A tryptophan near the C-terminus is the most distinctive residue of this site on a CopG family transcriptional regulator from Streptomyces. It lies just beyond a short strand, and a nearby loop and helix also contribute to the surface.

Target sequence: MPEHSTDTPASGTTTEPQVTRLSVNINEDTAAKLRWYKEHKGISITETVRRAVALLELVERETADGNEVLLKSRDGKSVRQLWLV

Starting design, a 94-residue minibinder: DNDYKKFTFKELVKLLNKIAKEVKAKFPGVKTLSERIVFRKQKDGTYKLQNIMKLRALIDGKLRIVNVKITYTLRKVGDEWIVTALPVADFKEQ

All structures and binding effects described here are computed estimates that only experiments could confirm. Each variant carries substitutions in the binder and is compared with the parent sequence, the best design up to that point. Target residues are always labelled as such, and all others belong to the binder.

## Variant 1: I19A

Q: I19, in helix 1, rests against that tryptophan, target W83. What happens when I19A shortens it?

A: Predicted binding is essentially unchanged, and the parent sequence stays. A19 still touches target W83, while F7 and Y72 replace L15 and V83 against target V85, and V88 leaves target L82. Repacking may compensate for the smaller side chain.

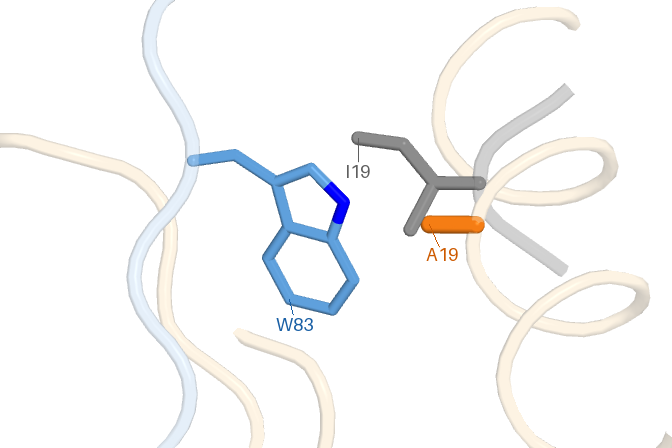
I19A beside target W83, with the old side chain in gray, the new one in orange and the target in blue. The close-ups each come from a single predicted structure, whose polar contacts are dashed; the text follows the consensus of the predictions, so the two can differ.

## Variant 2: Y4S, K26Y, V88A

Q: Loop residue Y4 contacts target N27 and hydrogen-bonds to its backbone. K26, in helix 1, forms a salt bridge with target E68 and a hydrogen bond with target Q81. V88, in strand 5, touches target R80 and L82. How do Y4S, K26Y and V88A fare together?

A: Predicted affinity decreases sharply, and no reliable binding pose emerges. Losing a charge pair and two packing groups could explain this, though the effects cannot be separated.

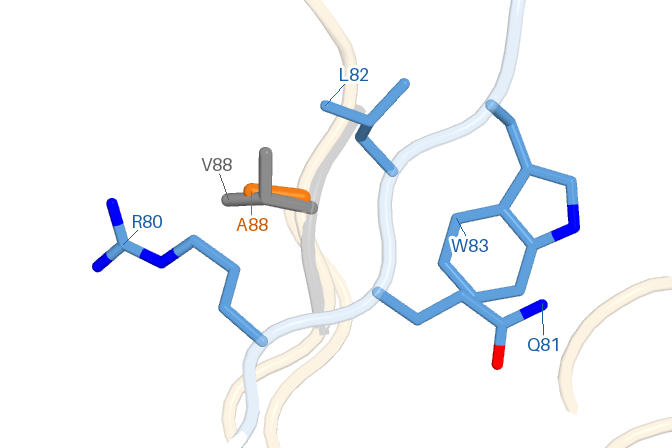
V88A laid onto the parent's pose, with target R80, Q81, L82 and W83.

## Variant 3: Y4F, E22M, F91Y

Q: Y4 hydrogen-bonds to the backbone of target N27, E22 in helix 1 hydrogen-bonds to target W83, and F91 in strand 5 pairs its backbone with target V79. What follows from Y4F, E22M and F91Y?

A: The combination is expected to reduce affinity. F4 lies against target I26 and N27, and M22 against target W83, but both hydrogen bonds are gone. Y91 keeps its backbone pairing, packs against target V79 and Q81, and hydrogen-bonds to the latter. These gains may not offset the lost bonds and the packing shifts around target L82 and V85.

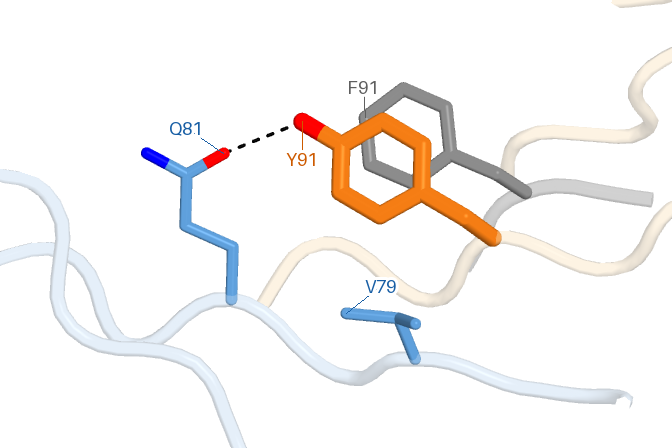
F91Y with target V79 and Q81.

## Variant 4: V88I

Q: V88 sits against target R80 and L82. What does one extra carbon, through V88I, do?

A: Predicted binding is reduced. I88 touches the same two residues, and D90 adds packing against target R80. The contacts do not explain the decline, although this position may be sensitive to shape.

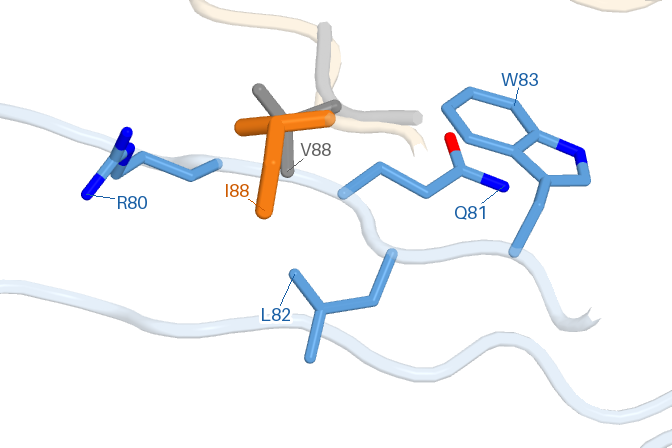
V88I alongside target R80, Q81, L82 and W83.

## Variant 5: V23L, D90E

Q: V23, in helix 1, touches target W83, and D90, in strand 5, forms a salt bridge with target R80. What if V23L and D90E lengthen both side chains?

A: The pair is predicted to be strongly deleterious, and the binder cannot be placed with confidence. Both substitutions preserve chemical character, which suggests that length or shape matters at one or both positions.

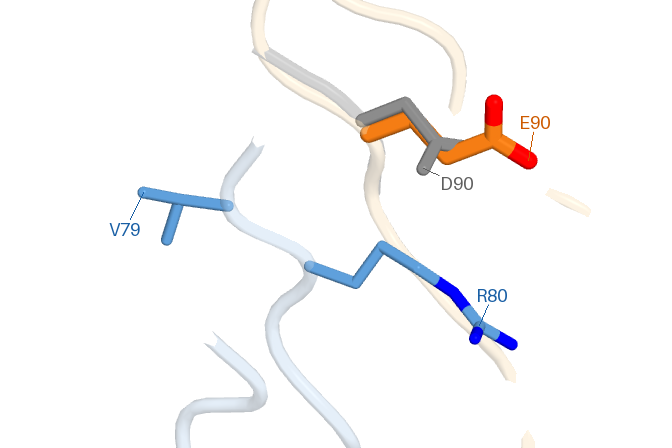
D90E near target V79 and R80.

## Variant 6: D90Y

Q: D90 pairs its negative charge with target R80. How does D90Y fare on its own?

A: Predicted binding is greatly reduced, with no dependable pose. Tyrosine is neutral and bulky, so the lost salt bridge, crowding or both are plausible causes.

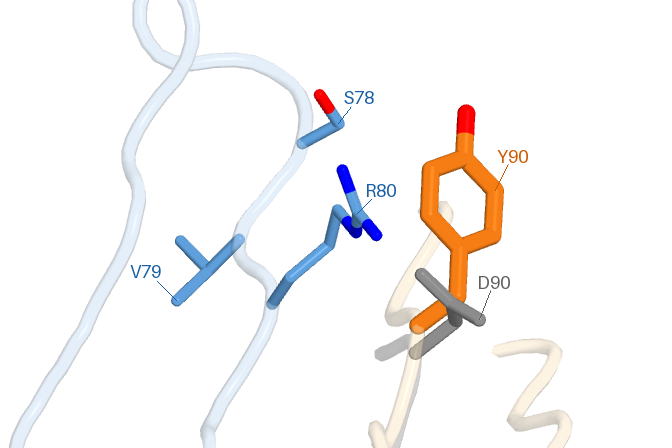
D90Y with target S78, V79 and R80.

## Variant 7: V83F

Q: V83, in strand 4, meets the C-terminal target V85. What is the effect of V83F?

A: Predicted affinity increases, and V83F enters the parent sequence. F83 still meets target V85, and its larger ring probably covers that nonpolar side chain more fully. The gain comes even though F91 loses its backbone hydrogen bond to target V79.

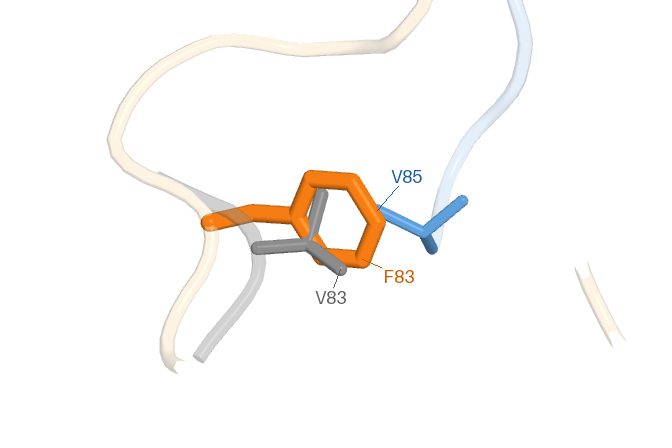
V83F next to target V85.

## Variant 8: Y4N, A89S

Q: In the new parent, Y4 touches target I26 and N27 and hydrogen-bonds to target T30 and the backbone of target N27. A89, in strand 5, pairs its backbone with target Q81 and touches target W83. What do Y4N and A89S do?

A: They are expected to reduce affinity substantially. N4 makes only a hydrogen bond to target N27. S89 keeps the backbone pairing and hydrogen-bonds to target W83, while E22 gives up its own bond to that residue and merely touches it. Loss of the tyrosine ring or competition for the tryptophan's NH could be responsible.

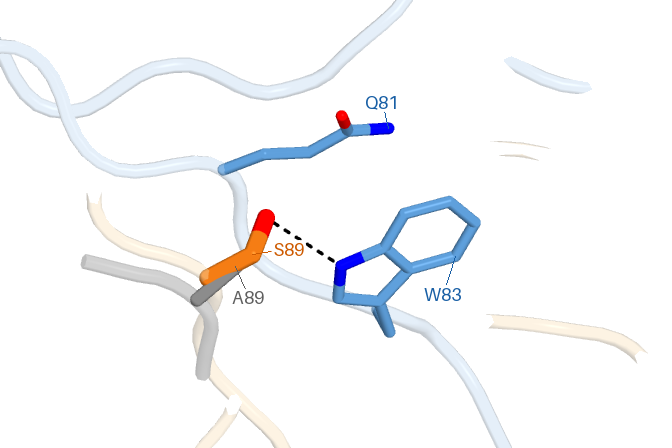
A89S with target Q81 and W83.

## Variant 9: D3N, T84W, P87L

Q: Among the binder's loops, D3 grazes target N25, while T84 touches target D29 and hydrogen-bonds through its backbone to target K33. P87 pairs its backbone with target W83 and nestles against target W83 and V85. How do D3N, T84W and P87L fare?

A: Predicted affinity decreases steeply, leaving the pose uncertain. Proline may hold the loop in shape for pairing, or tryptophan may be too large at position 84, but neither effect is isolated.

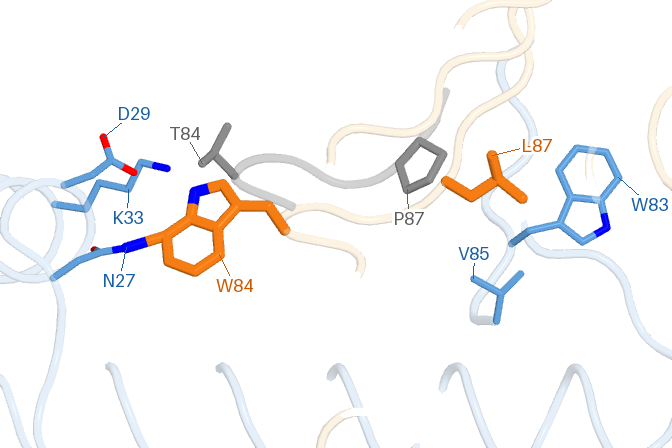
P87L and T84W with target N27, D29, K33, W83 and V85.

## Variant 10: L86F, V88F, A89I

Q: Loop residue L86 contacts target L84, V88 contacts target R80, and A89 lies against target W83 while pairing with target Q81. What happens when L86F, V88F and A89I enlarge all three?

A: The set is predicted to be highly deleterious. The old contacts persist, and F88 adds target L82 while I89 adds packing against target Q81. However, E22 loses its hydrogen bond to target W83, and Y4 loses both its contact with target I26 and its bond to the backbone of target N27. Extra bulk here may push other parts of the interface out of alignment.

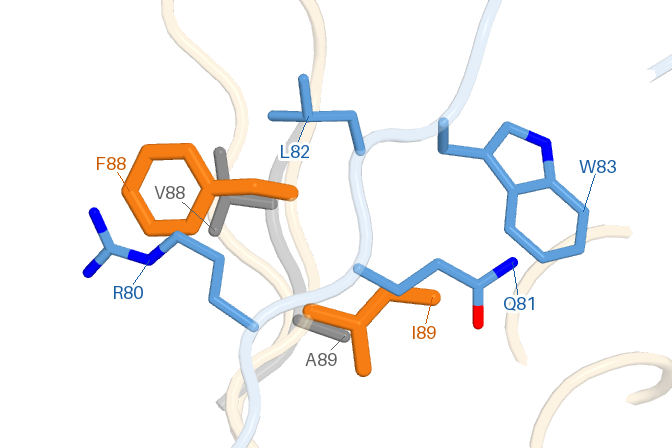
A89I and V88F beside target R80, Q81, L82 and W83.

## Variant 11: R75E, F91H

Q: R75, in strand 3, forms a salt bridge with target D29, and F91 now leans on target Q81. What comes of R75E with F91H?

A: Predicted binding is much reduced, and no trustworthy pose is found. A negative charge facing target D29 would probably be repelled, though the more polar histidine may also contribute.

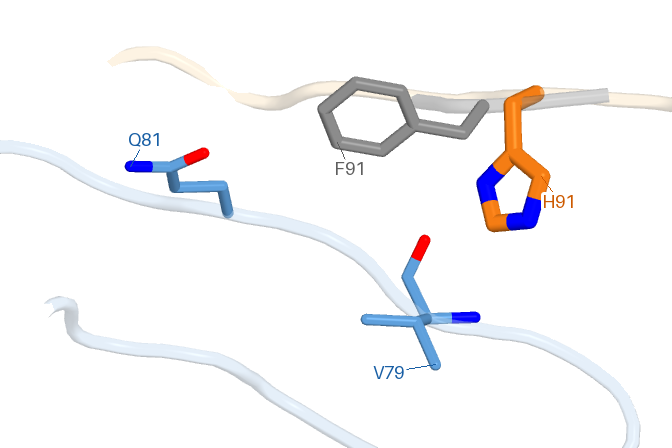
F91H laid onto the parent's pose, with target V79 and Q81.

## Variant 12: D1N, I19F

Q: D1, at the binder's N-terminus, has no stable target contact, while I19 touches target W83. What do D1N and I19F bring?

A: Predicted binding is improved, and both substitutions are carried forward. F19 reaches target W83 and V85, and I70 also comes into contact with target W83. Since N1 still has no stable partner, fuller packing by the ring is the likelier explanation, although I19F is not tested alone.

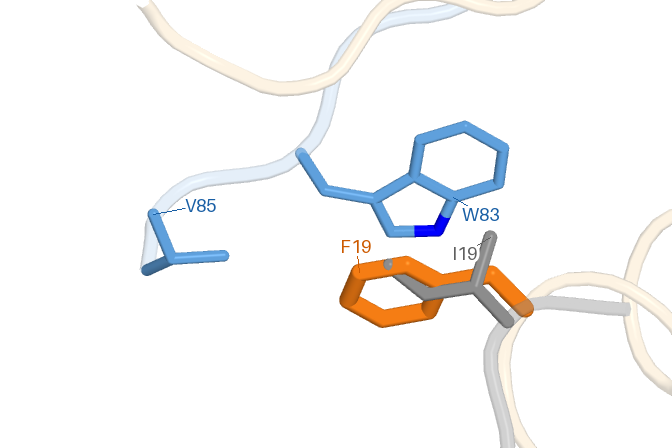
I19F with target W83 and V85.

## Variant 13: K26S

Q: K26 forms a salt bridge with target E68 and a hydrogen bond with target Q81. What is the effect of K26S?

A: This substitution is expected to reduce affinity. S26 only brushes target E68, apparently lacking the reach and charge to replace lysine. Farther away, R75 loses its salt bridge to target D29, and Y4 loses its packing against target I26 and its bond to the backbone of target N27.

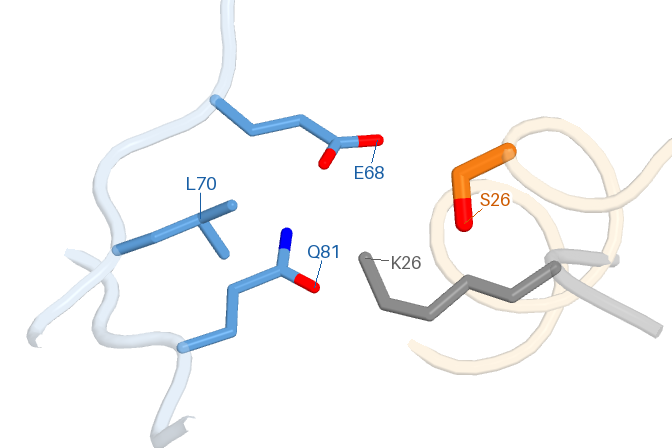
K26S near target E68, L70 and Q81.

## Variant 14: A89V, F91Q

Q: A89 pairs with the backbone of target Q81 and touches target W83, while F91 rests on target Q81. How does the binder respond to A89V and F91Q?

A: A large decrease in affinity is predicted, with no reliable pose. Valine may crowd the tryptophan, in keeping with the other variants that enlarge A89, but F91Q could share the responsibility.

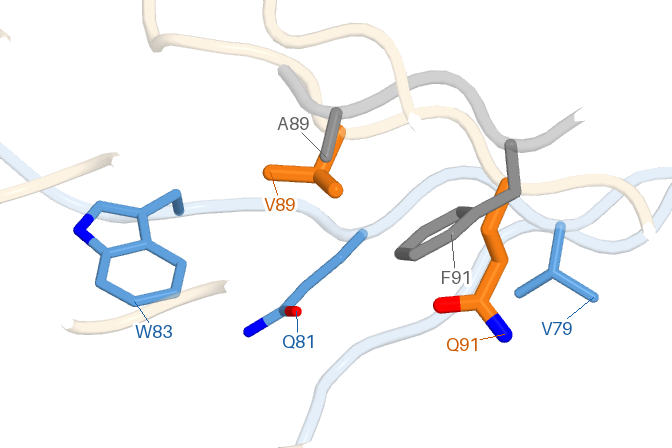
A89V and F91Q with target V79, Q81 and W83.

## Variant 15: V88N, A89Q

Q: The nonpolar side chains of V88 and A89 meet target R80 and W83, respectively. What if V88N and A89Q put amides there?

A: Predicted binding is severely reduced, and the binder's placement is uncertain. Polar groups are costly to bury without partners, and asparagine favors strands less than valine does, so either effect might disturb the pairing.

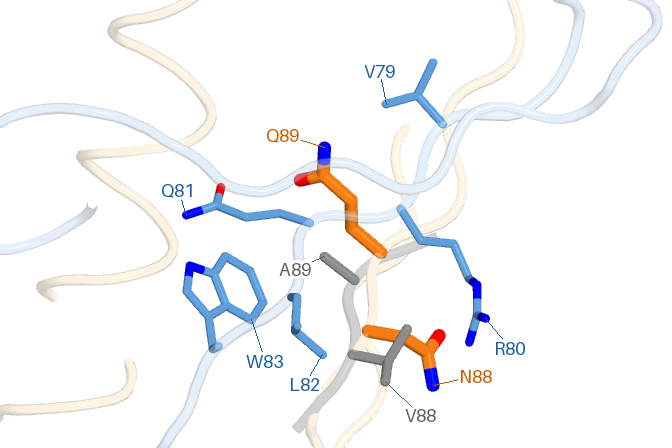
A89Q and V88N along target V79 through W83.

## Variant 16: P28K

Q: P28 lies in a loop and makes no lasting contact with the target. What does P28K do?

A: It is predicted to be about neutral, so the parent sequence keeps proline. K28 also finds no steady partner, which probably explains the small effect.

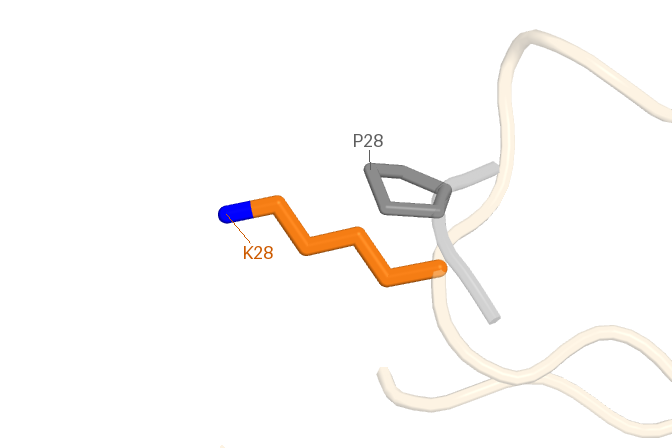
P28K, with no target residue close enough to be drawn.

## Variant 17: K69I, Y72F, T84V

Q: K69 and Y72, in strand 3, have no stable target contacts. T84 touches target D29, and its backbone hydrogen-bonds to target K33. What results from K69I, Y72F and T84V?

A: Together they are expected to enhance affinity, and all three are kept. V84 preserves the threonine's contacts, while I69 and F72 still lack steady ones. F91 shifts its packing from target Q81 to target V79, and I70 leaves target W83. These contacts do not clearly explain the gain, and no single substitution can be credited.

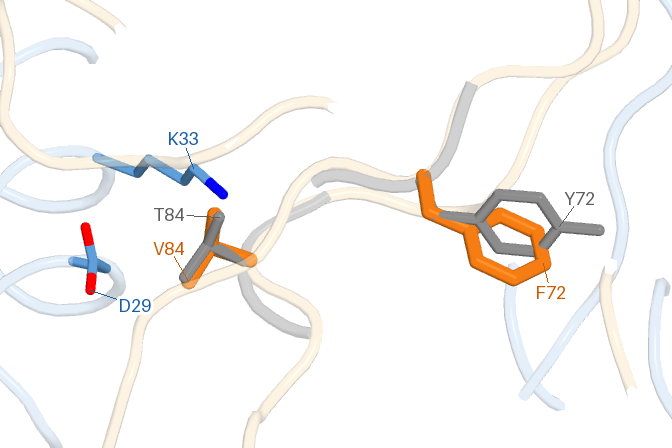
T84V and Y72F with target D29 and K33.

## The resulting design

Variant 17 is the best design overall. It carries D1N, I19F, K69I, Y72F, V83F and T84V, its interface is modelled with confidence, and its predicted binding is greatly improved over the starting design.

Final sequence: NNDYKKFTFKELVKLLNKFAKEVKAKFPGVKTLSERIVFRKQKDGTYKLQNIMKLRALIDGKLRIVNVIITFTLRKVGDEWIFVALPVADFKEQ

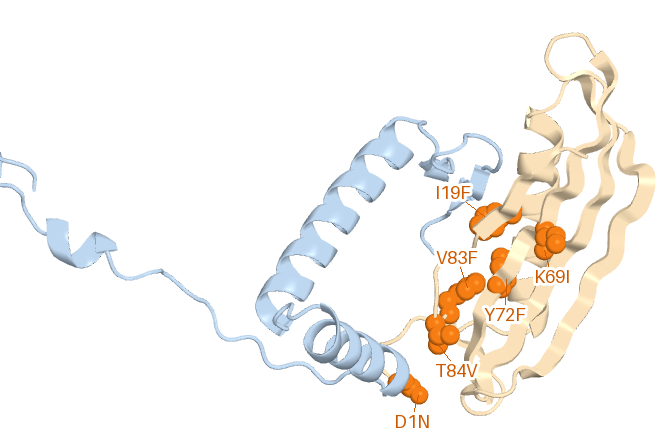
The whole final complex, with the target in pale blue, the binder in pale orange and the side chains that differ from the start as orange spheres.

## What this target wants

The predictions favor a binder that pairs with the target's C-terminal segment, with the backbones of P87, A89 and F91 hydrogen-bonded to target W83, Q81 and V79, respectively. Along this stretch they favor keeping leucine at 86, proline at 87, valine at 88 and a small alanine at 89, although only position 88 is tested alone.

Around target W83 and V85, they favor nonpolar cover: phenylalanine at 83, probably phenylalanine at 19, and the retained V23, with E22 supplying a hydrogen bond to the tryptophan. They also favor complementary charges, with K26 facing target E68, D90 facing target R80 and, less certainly, R75 facing target D29. Tyrosine at 4 appears to suit target I26, N27 and T30 by offering both a ring and a hydroxyl, while a compact residue at 84 fits beside target D29 and K33.

The predictions argue against removing or reversing those charges, adding bulk or polarity at 88 and 89, and trading the hydrogen bonds of Y4 and E22 for nonpolar contact alone.